# Minibinder design against a Panacea domain protein

The starting design is a 74-residue minibinder with three helices, modelled against an antitoxin SocA-like Panacea domain-containing protein from Lactobacillaceae. All structures and binding effects described here are predicted by computation, not measured.

Target sequence: MSYQSMDIANLIVSLGIESEDYLTNLKLQKVLYFLNASFLVEKDKPLLDESFSRWTYGPVIESVYSEFKTYGSSPITETKPIIKTNGKPFDYDVIPFDVNKVGISADDLEDLKANFAQLNQFDPFTLVNKTHEESLWYEYEKAITTYSAPRYNNDEIKEYFSKHTSEQIWKK

Starting design: MSDDDGRSSSARRAAWRARRRARAAALRRRVEAGGPNSPLGRRLARHASRATTLENALEPLQVDIDDEAQLEHR

Predicted complex (target, then binder):
């Protein structure tokens, strides 16, 4: 079962805060991409419930980007509250993020933390460069510059990293 | 000559870095043309307070501009 993208994003942000190694929005997006790839390859399931978009600086989950957009290039210092709605206008709850309410299994959380620890050692532009070196990105570079690139497909991500094991940078 | 992935990757990285520098240089010229109190000049100043110098703030600002364009055109 995949998780809500904002729940995982908040979880990763909280790990950065706990370690005092804060993430920028740019780095968060690349970390989410490689974590999702690690789940596709090693656990045969996606981590996130949304597809990545192909942007100039690599893969992005647009909903997560929008939530942290106000930070610009600044380190993210707080998780974002979760909005629960019943579909009616102005009838929603704003709930603080609570890792215990994500519903993440112990196995998934352990794997996520271990892979995050490896990924967080890279600076954000190193991660961007690694995504640019993937055919999944560079074959679409023209479409990216003309705002017409399709989203990433999880099956293609899994296939790519299964064939390019040296690029599985989440491993020690 | 063989087309191994390692050599291709190095060439693509170099080309990407050159394009990043060119975009930052073009952004610098836009800021200079508009002046420090233009909307773009004020954005650069906000980045520079975090990045210690105006020059170091150009690339982070370019990233924000490019990503905003991607979001706006979706």
């Amino acid at each position: 079962m995949s998780y809500q993208s904002m729940d995982i994003a908040n979880l990763i942000v909280s790990l950065g805060i706990e370690s005092e190694d804060y993430l920028t929005n740019l780095k968060l997006q690349k970390v989410l991409y490689f974590l999702n790839a690690s789940f596709l390859v090693e656990k045969d399931k996606p981590l996130l419930d949304e597809s990545f978009s192909r942007w100039t600086y690599g893969p992005v989950i647009e909903s997560v980007y929008s939530e942290f957009k106000t930070y610009g290039s600044s380190p993210i210092t707080e998780t974002k509250p979760i909005i629960k709605t019943n579909g009616k206008p102005f009838d929603y709850d704003v709930i603080p993020f609570d890792v215990n309410k994500v519903g993440i299994s112990a196995d998934d959380l352990e794997d996520l933390k271990a892979n995050f620890a490896q990924l967080n050692q890279f600076d954000p532009f190193t991660l961007v460069n690694k995504t640019h070196e993937e055919s999944l990105w560079y074959e679409y570079e023209k479409a990216i510059t003309t705002y017409s690139a399709p989203r990433y497909n999880n099956d293609e991500i899994k296939e790519y990293f299964s064939k390019h094991t040296s690029e599985q940078i989440w491993k020690k | 000559m063989s087309d191994d992935d390692g050599r291709s990757s190095s060439a693509r990285r170099a080309a990407w870095r050159a394009r990043r520098r060119a975009r930052a240089a073009a952004l610098r010229r836009r800021v200079e043309a508009g002046g420090p109190n233009s909307p773009l000049g004020r954005r650069l100043a906000r980045h520079a307070s975090r990045a210690t110098t105006l020059e170091n703030a150009l690339e982070p600002l370019q990233v924000d501009i490019d990503d905003e364009a991607q979001l706006e055109h979706r």

Binder helix 1 lies against target Phe125, His132, Glu133 and Tyr138, with salt bridges from binder Arg13 to target Glu133 and binder Arg19 to target Glu141. Helix 2 touches target Ser74. Helix 3 covers an aromatic target surface formed by Trp55, Tyr57, Tyr65 and Tyr147. Each candidate carries replacements in the best binder so far, called the template, and is compared with it.

Candidate 1. P60L and L71F alter helix 3, where Pro60 grazes target Ser73 and Leu71 rests on target Trp55 and Tyr65. Predicted binding is stronger, and this becomes the template. Leu60 lies against target Ser73 with a backbone hydrogen bond, while Phe71 keeps leucine's partners and adds target Ser66 and Lys69. The broader ring may fill this surface better, and removing proline may help the helix, but their effects are not separated.

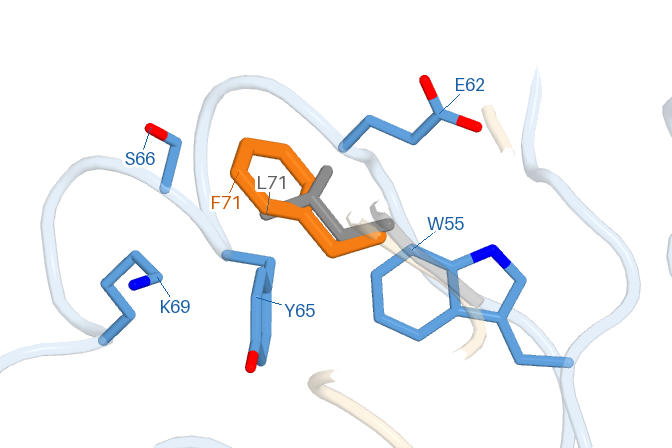
L71F (old side chain gray, new orange) with target Trp55, Tyr65, Ser66 and Lys69 (blue). Only one of the repeated predictions is pictured each time, with dashes for its possible hydrogen bonds; the text follows the consensus of the predictions, so the two can differ.

Candidate 2. R19Q replaces the helix 1 arginine paired with target Glu141, and R74Y the terminal arginine beside target Glu62. The calculation disfavors the pair. Gln19 hardly reaches target Glu141, Tyr74 moves to target Tyr147, and binder Trp16 loses its contact with target Thr56 and hydrogen bond to target His132. These shifts may matter alongside the lost salt bridge.

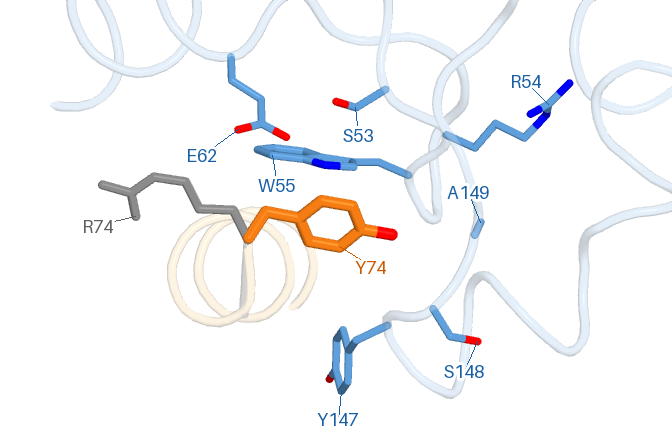
R74Y with target Trp55, Glu62 and Tyr147.

Candidate 3. L60M, Q70H and R74E are combined. Leu60 touches target Ser73 and Arg74 target Glu62; Gln70, in helix 3, lies against target Trp55 and Tyr147 and hydrogen-bonds to target Thr56 and the Ile144 backbone. Predicted binding is essentially unchanged, so the template stays. Met60 keeps leucine's contacts, and His70 retains both aromatic partners and bonding to target Thr56. Glu74 sits near the like charge of target Glu62, which seems tolerated or offset.

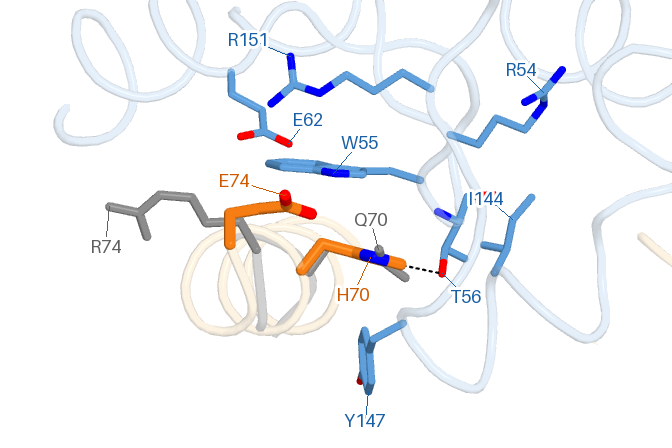
Q70H and R74E with target Trp55, Thr56, Glu62, Ile144 and Tyr147.

Candidate 4. H47T changes a helix 2 histidine touching target Ser73, and D64P a helix 3 aspartate that touches target Gly72 and hydrogen-bonds to target Ser73. The modelled interface deteriorates sharply. The binder cannot be placed reliably, so there are no new contacts to interpret. Proline lacks a backbone amide hydrogen and may disrupt helix 3, although H47T could contribute.

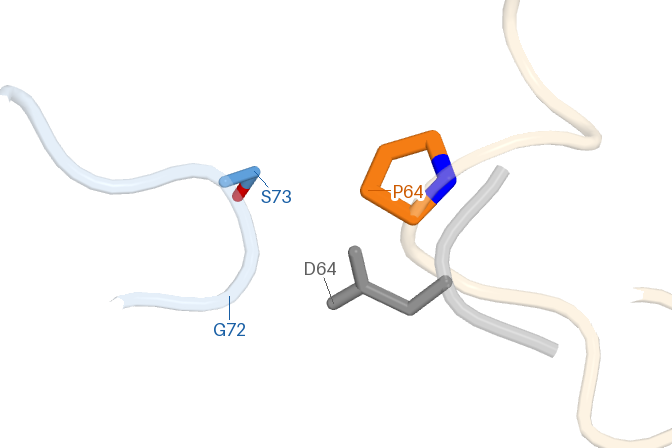
D64P with target Gly72 and Ser73.

Candidate 5. R19Y and L60Q replace the arginine paired with target Glu141 and the leucine against target Ser73. The calculation shows no clear preference, and the template is retained. Tyr19 finds no stable partner, while Gln60 touches target Ser73 without the backbone hydrogen bond. Neither that bond nor the salt bridge appears essential, though a new bond from binder His47 to target Ser73 may compensate.

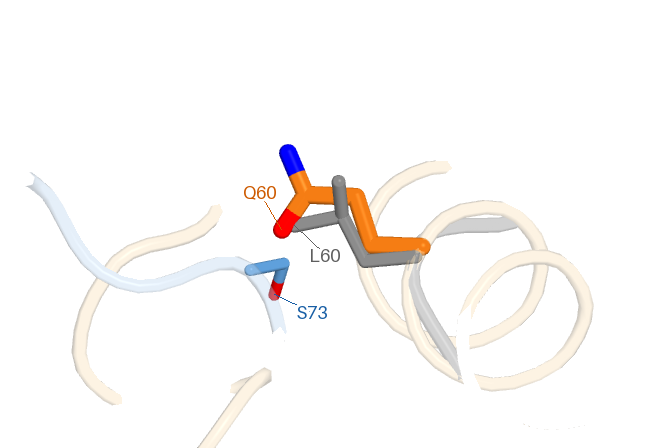
L60Q with target Ser73.

Candidate 6. R12K changes a helix 1 arginine resting on target Tyr138, and F71G the ring spanning target Trp55, Tyr65, Ser66 and Lys69. Together they are predicted to impair binding. Lys12 only brushes target Tyr138, and Gly71 scarcely meets target Trp55. Glycine probably leaves the aromatic patch uncovered and may also loosen the helix.

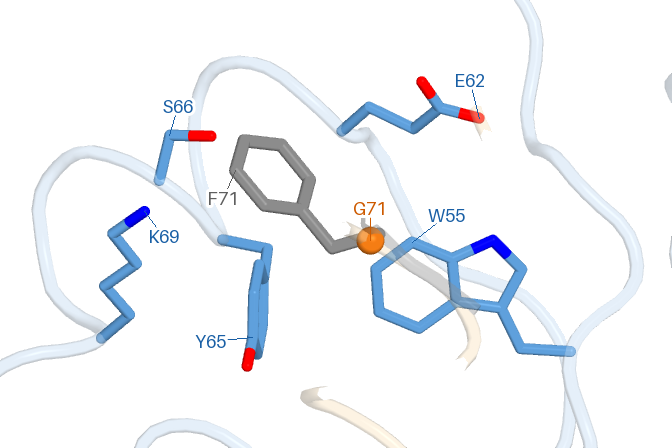
F71G with target Trp55, Tyr65, Ser66 and Lys69.

Candidate 7. D64R, E68Q and Q70N all fall in helix 3. Asp64 meets target Gly72 and Ser73, Glu68 grazes target Tyr65, and Gln70 links target Trp55, Thr56, Ile144 and Tyr147. Predicted binding is weaker. Arg64 loses the hydrogen bond to target Ser73, and Gln68 changes little. Asn70 keeps target Trp55 and Thr56 but seems too short to reach the other two.

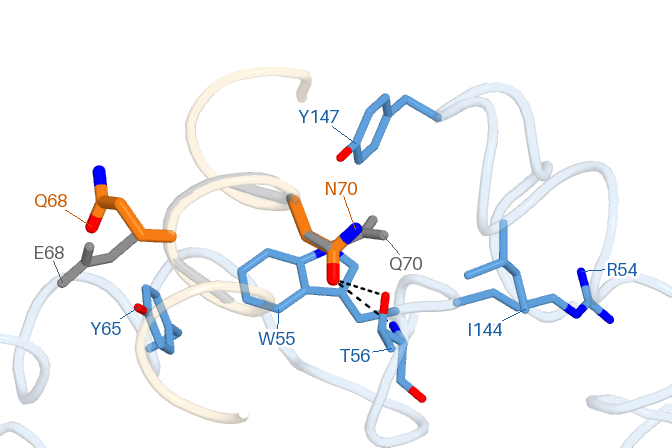
Q70N and E68Q with target Trp55, Thr56, Tyr65, Ile144 and Tyr147.

Candidate 8. S9V, R12V and E68L introduce nonpolar side chains. In helix 1, Ser9 skims target Glu133 and Arg12 rests on target Tyr138; Glu68 lightly touches target Tyr65. This set is disfavored by the calculation. Val9 sits against target Glu133, Val12 keeps target Tyr138, and Leu68 makes a backbone hydrogen bond to target Tyr65. Binder Leu60 and Asp64 lose their hydrogen bonds to target Ser73, but the contacts give no clear explanation.

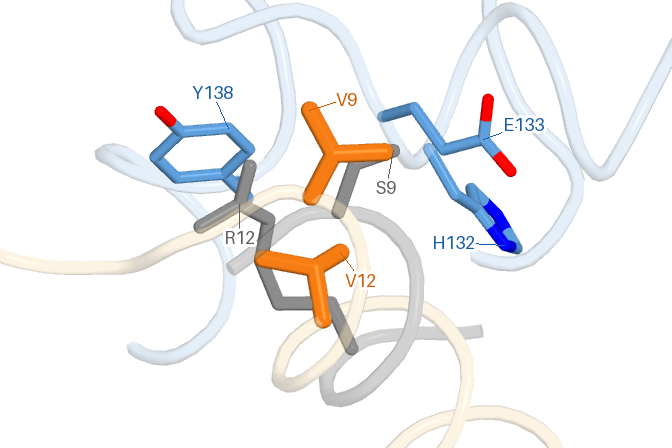
R12V and S9V with target His132, Glu133 and Tyr138.

Candidate 9. S9R, R12I and R23S alter helix 1, where Ser9 skims target Glu133, Arg12 rests on target Tyr138, and Arg23 grazes target Thr56 and Tyr57. The modelled interface improves, and all three enter the template. Arg9 touches target Glu133 and forms a salt bridge with target Glu167. Ile12 nestles among target His132, Glu133 and Tyr138, while Ser23 has no lasting contact. Charge pairing and a closer fit are plausible contributors.

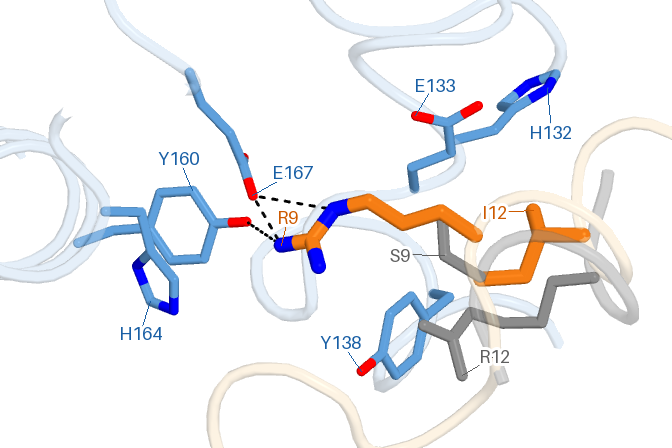
R12I and S9R with target His132, Glu133, Tyr138 and Glu167.

Candidate 10. R13F replaces the helix 1 arginine salt-bridged to target Glu133, and R74M the one touching target Glu62. Predicted binding is much weaker. Phe13 meets target Glu133 and Tyr138 without pairing charges, and Met74 stays on target Glu62. Binder Ile12 loses target His132 and Glu133, and binder Arg20 loses target Phe125, suggesting that helix 1 is unseated.

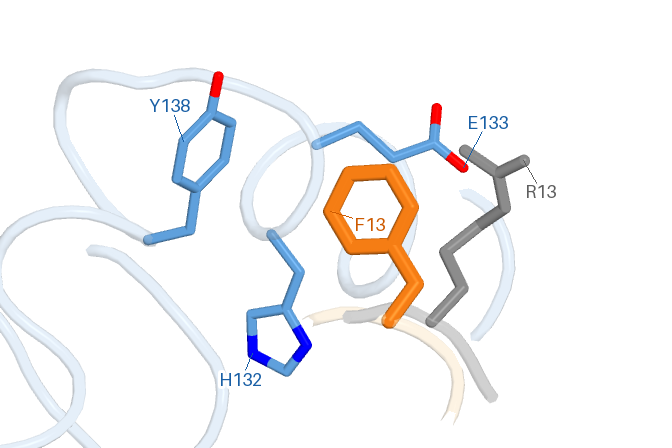
R13F with target His132, Glu133 and Tyr138, the old binder superimposed on the new pose.

Candidate 11. E59G changes a helix 3 glutamate grazing target Phe125, and F71M the ring on target Trp55, Tyr65, Ser66 and Lys69. The combination is predicted to impair binding. Gly59 has no stable contact, and Met71 trades target Ser66 and Lys69 for target Glu62. Binder Arg74 regains a salt bridge with that glutamate, apparently too little to offset losing the flat ring or placing glycine in a helix.

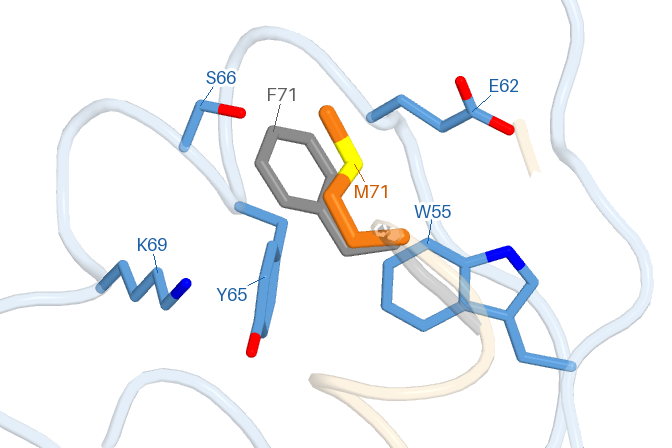
F71M with target Trp55, Glu62, Tyr65, Ser66 and Lys69.

Candidate 12. R46E and R50H lie in helix 2, where Arg46 has no regular target partner and Arg50 touches and hydrogen-bonds to target Ser74. The calculation favors this candidate, which becomes the template. Glu46 also makes no lasting contact, while His50 gives up the hydrogen bond and rests against target Ser74 and Pro75. A compact ring may suit this loop, though reducing the helix's positive charge could also help.

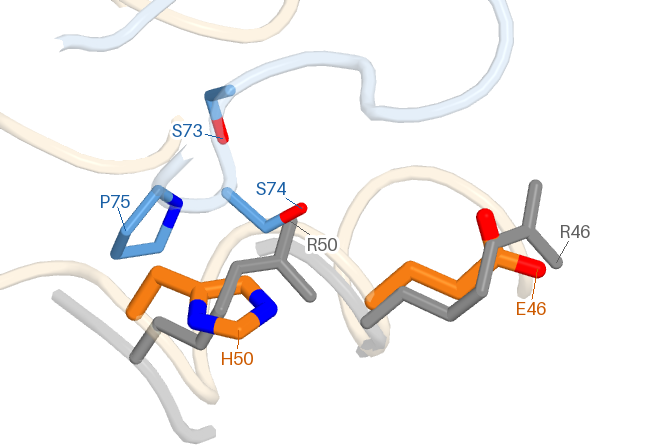
R50H and R46E with target Ser73, Ser74 and Pro75.

Candidate 13. R9F, H50R and D66E span all three helices. Arg9 now pairs with target Glu133 and Glu167 and hydrogen-bonds to target Tyr160, His50 touches target Ser74 and Pro75, and Asp66 hydrogen-bonds to target Tyr57. The modelled interface deteriorates greatly. Phe9 merely touches target Glu133. Arg50 bonds to target Ser73 and Ser74 but leaves the proline, and Glu66 meets target Thr56 and Tyr57 without a hydrogen bond. Losing the polar network at binder position 9 is one likely cost.

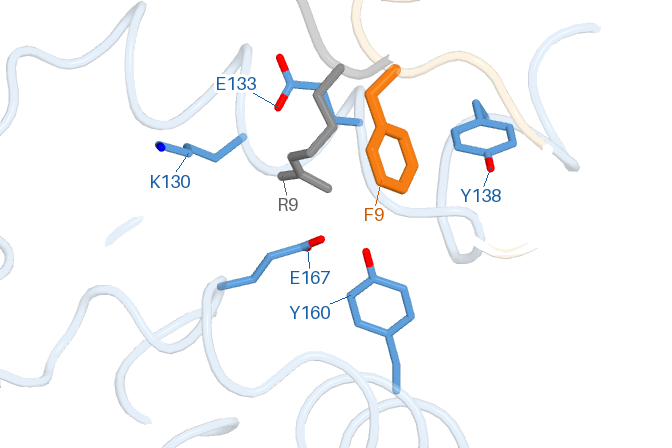
R9F with target Glu133, Tyr160 and Glu167.

Candidate 14. Q62M and D64T change helix 3, where Gln62 brushes target Tyr57 and Asp64 rests on target Gly72. The pair is disfavored by the calculation. Met62 gains nothing, and Thr64 loses steady contact. Binder Arg9 loosens from target Glu133 and binder Arg20 leaves target Phe125, so the whole binder may have shifted.

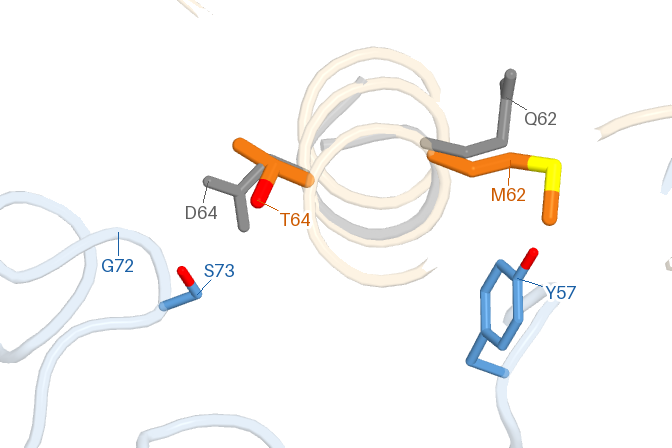
D64T and Q62M with target Tyr57, Gly72 and Ser73.

Candidate 15. Q62W replaces the glutamine brushing target Tyr57, and H73M a helix 3 histidine against target Tyr147. Predicted binding is weaker. Met73 keeps its partner, and Trp62 contacts and hydrogen-bonds to target Tyr57. However, binder Asp66 loses its bond to that tyrosine and binder Trp16 its bond to target His132. The bulky ring may displace more useful interactions than it adds.

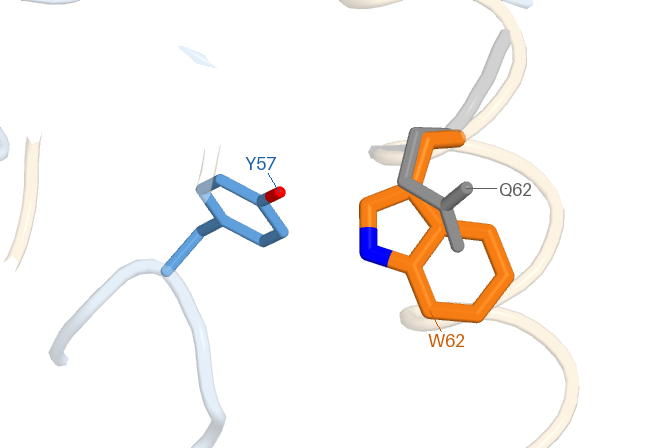
Q62W with target Tyr57.

Candidate 16. D3E, I12R and Q70R come together. Asp3 is a loop residue without a steady partner, Ile12 sits among target His132, Glu133 and Tyr138, and Gln70 bonds to target Thr56 and Ile144. The replacements are predicted to impair binding. Glu3 stays unengaged, Arg12 keeps only target Tyr138, and Arg70 lies on target Trp55 and Tyr147 without glutamine's hydrogen bonds. Arginine seems a poorer fit at both sites.

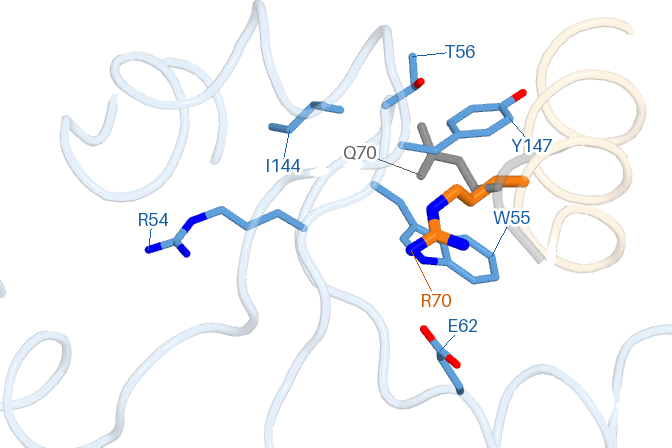
Q70R with target Trp55, Thr56, Ile144 and Tyr147.

Candidate 17. I12L changes the isoleucine among target His132, Glu133 and Tyr138, and R74H the arginine beside target Glu62. The modelled interface deteriorates. His74 keeps its partner, but Leu12 retains only target Tyr138, and binder Trp16 loses its bond to target His132. Since leucine and isoleucine are the same size, shape may matter more here than hydrophobicity alone.

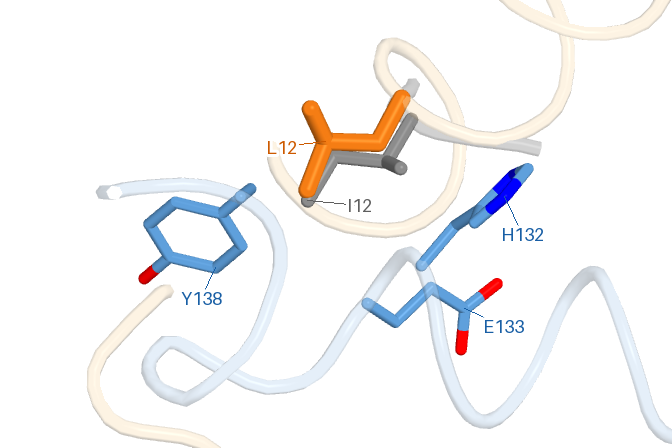
I12L with target His132, Glu133 and Tyr138.

The best design overall is candidate 12, carrying S9R, R12I, R23S, R46E, R50H, P60L and L71F. Its predicted binding is much stronger than that of the starting design, and its interface is modelled with confidence.

Final design: MSDDDGRSRSAIRAAWRARRRASAAALRRRVEAGGPNSPLGRRLAEHASHATTLENALELLQVDIDDEAQFEHR

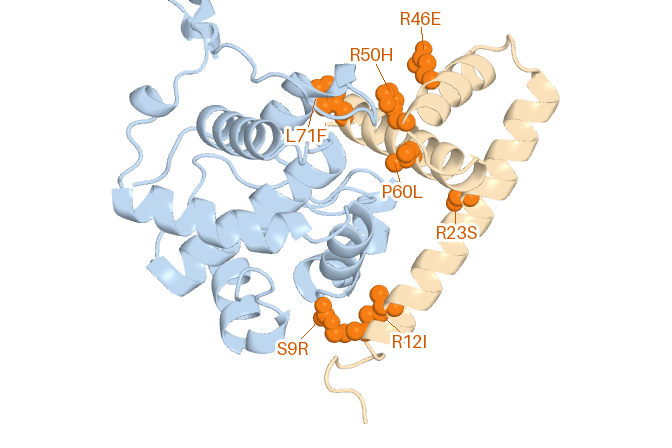
The final complex, with the target pale blue, the binder pale orange and side chains that differ from the start as orange spheres.

The predictions favor a binder that engages both the acidic and the aromatic parts of this target, although every candidate combines replacements, so individual preferences remain inferences. On helix 1, they favor arginine at positions 9 and 13 for target Glu133, with the former also reaching target Glu167, and isoleucine at 12 against target His132 and Tyr138. On helix 2, they favor a compact histidine at 50 against target Ser74 and Pro75, accompanied by glutamate at 46. On helix 3, they favor aspartate at 64 and 66 for target Gly72 and Tyr57, a side chain at 70 that bonds to target Thr56 while reaching target Tyr147 (glutamine, or perhaps histidine), and phenylalanine at 71 over target Trp55 and Tyr65. Binder Trp16, Arg20, Val63 and Asp67 also carry the interface but are never varied, while positions 19 and 60 appear more tolerant.

The predictions argue most strongly against candidates with proline at binder position 64 or phenylalanine in place of arginine at 9 or 13. They also disfavor those that remove the ring at 71, shorten the side chain at 70 or add bulk at 62.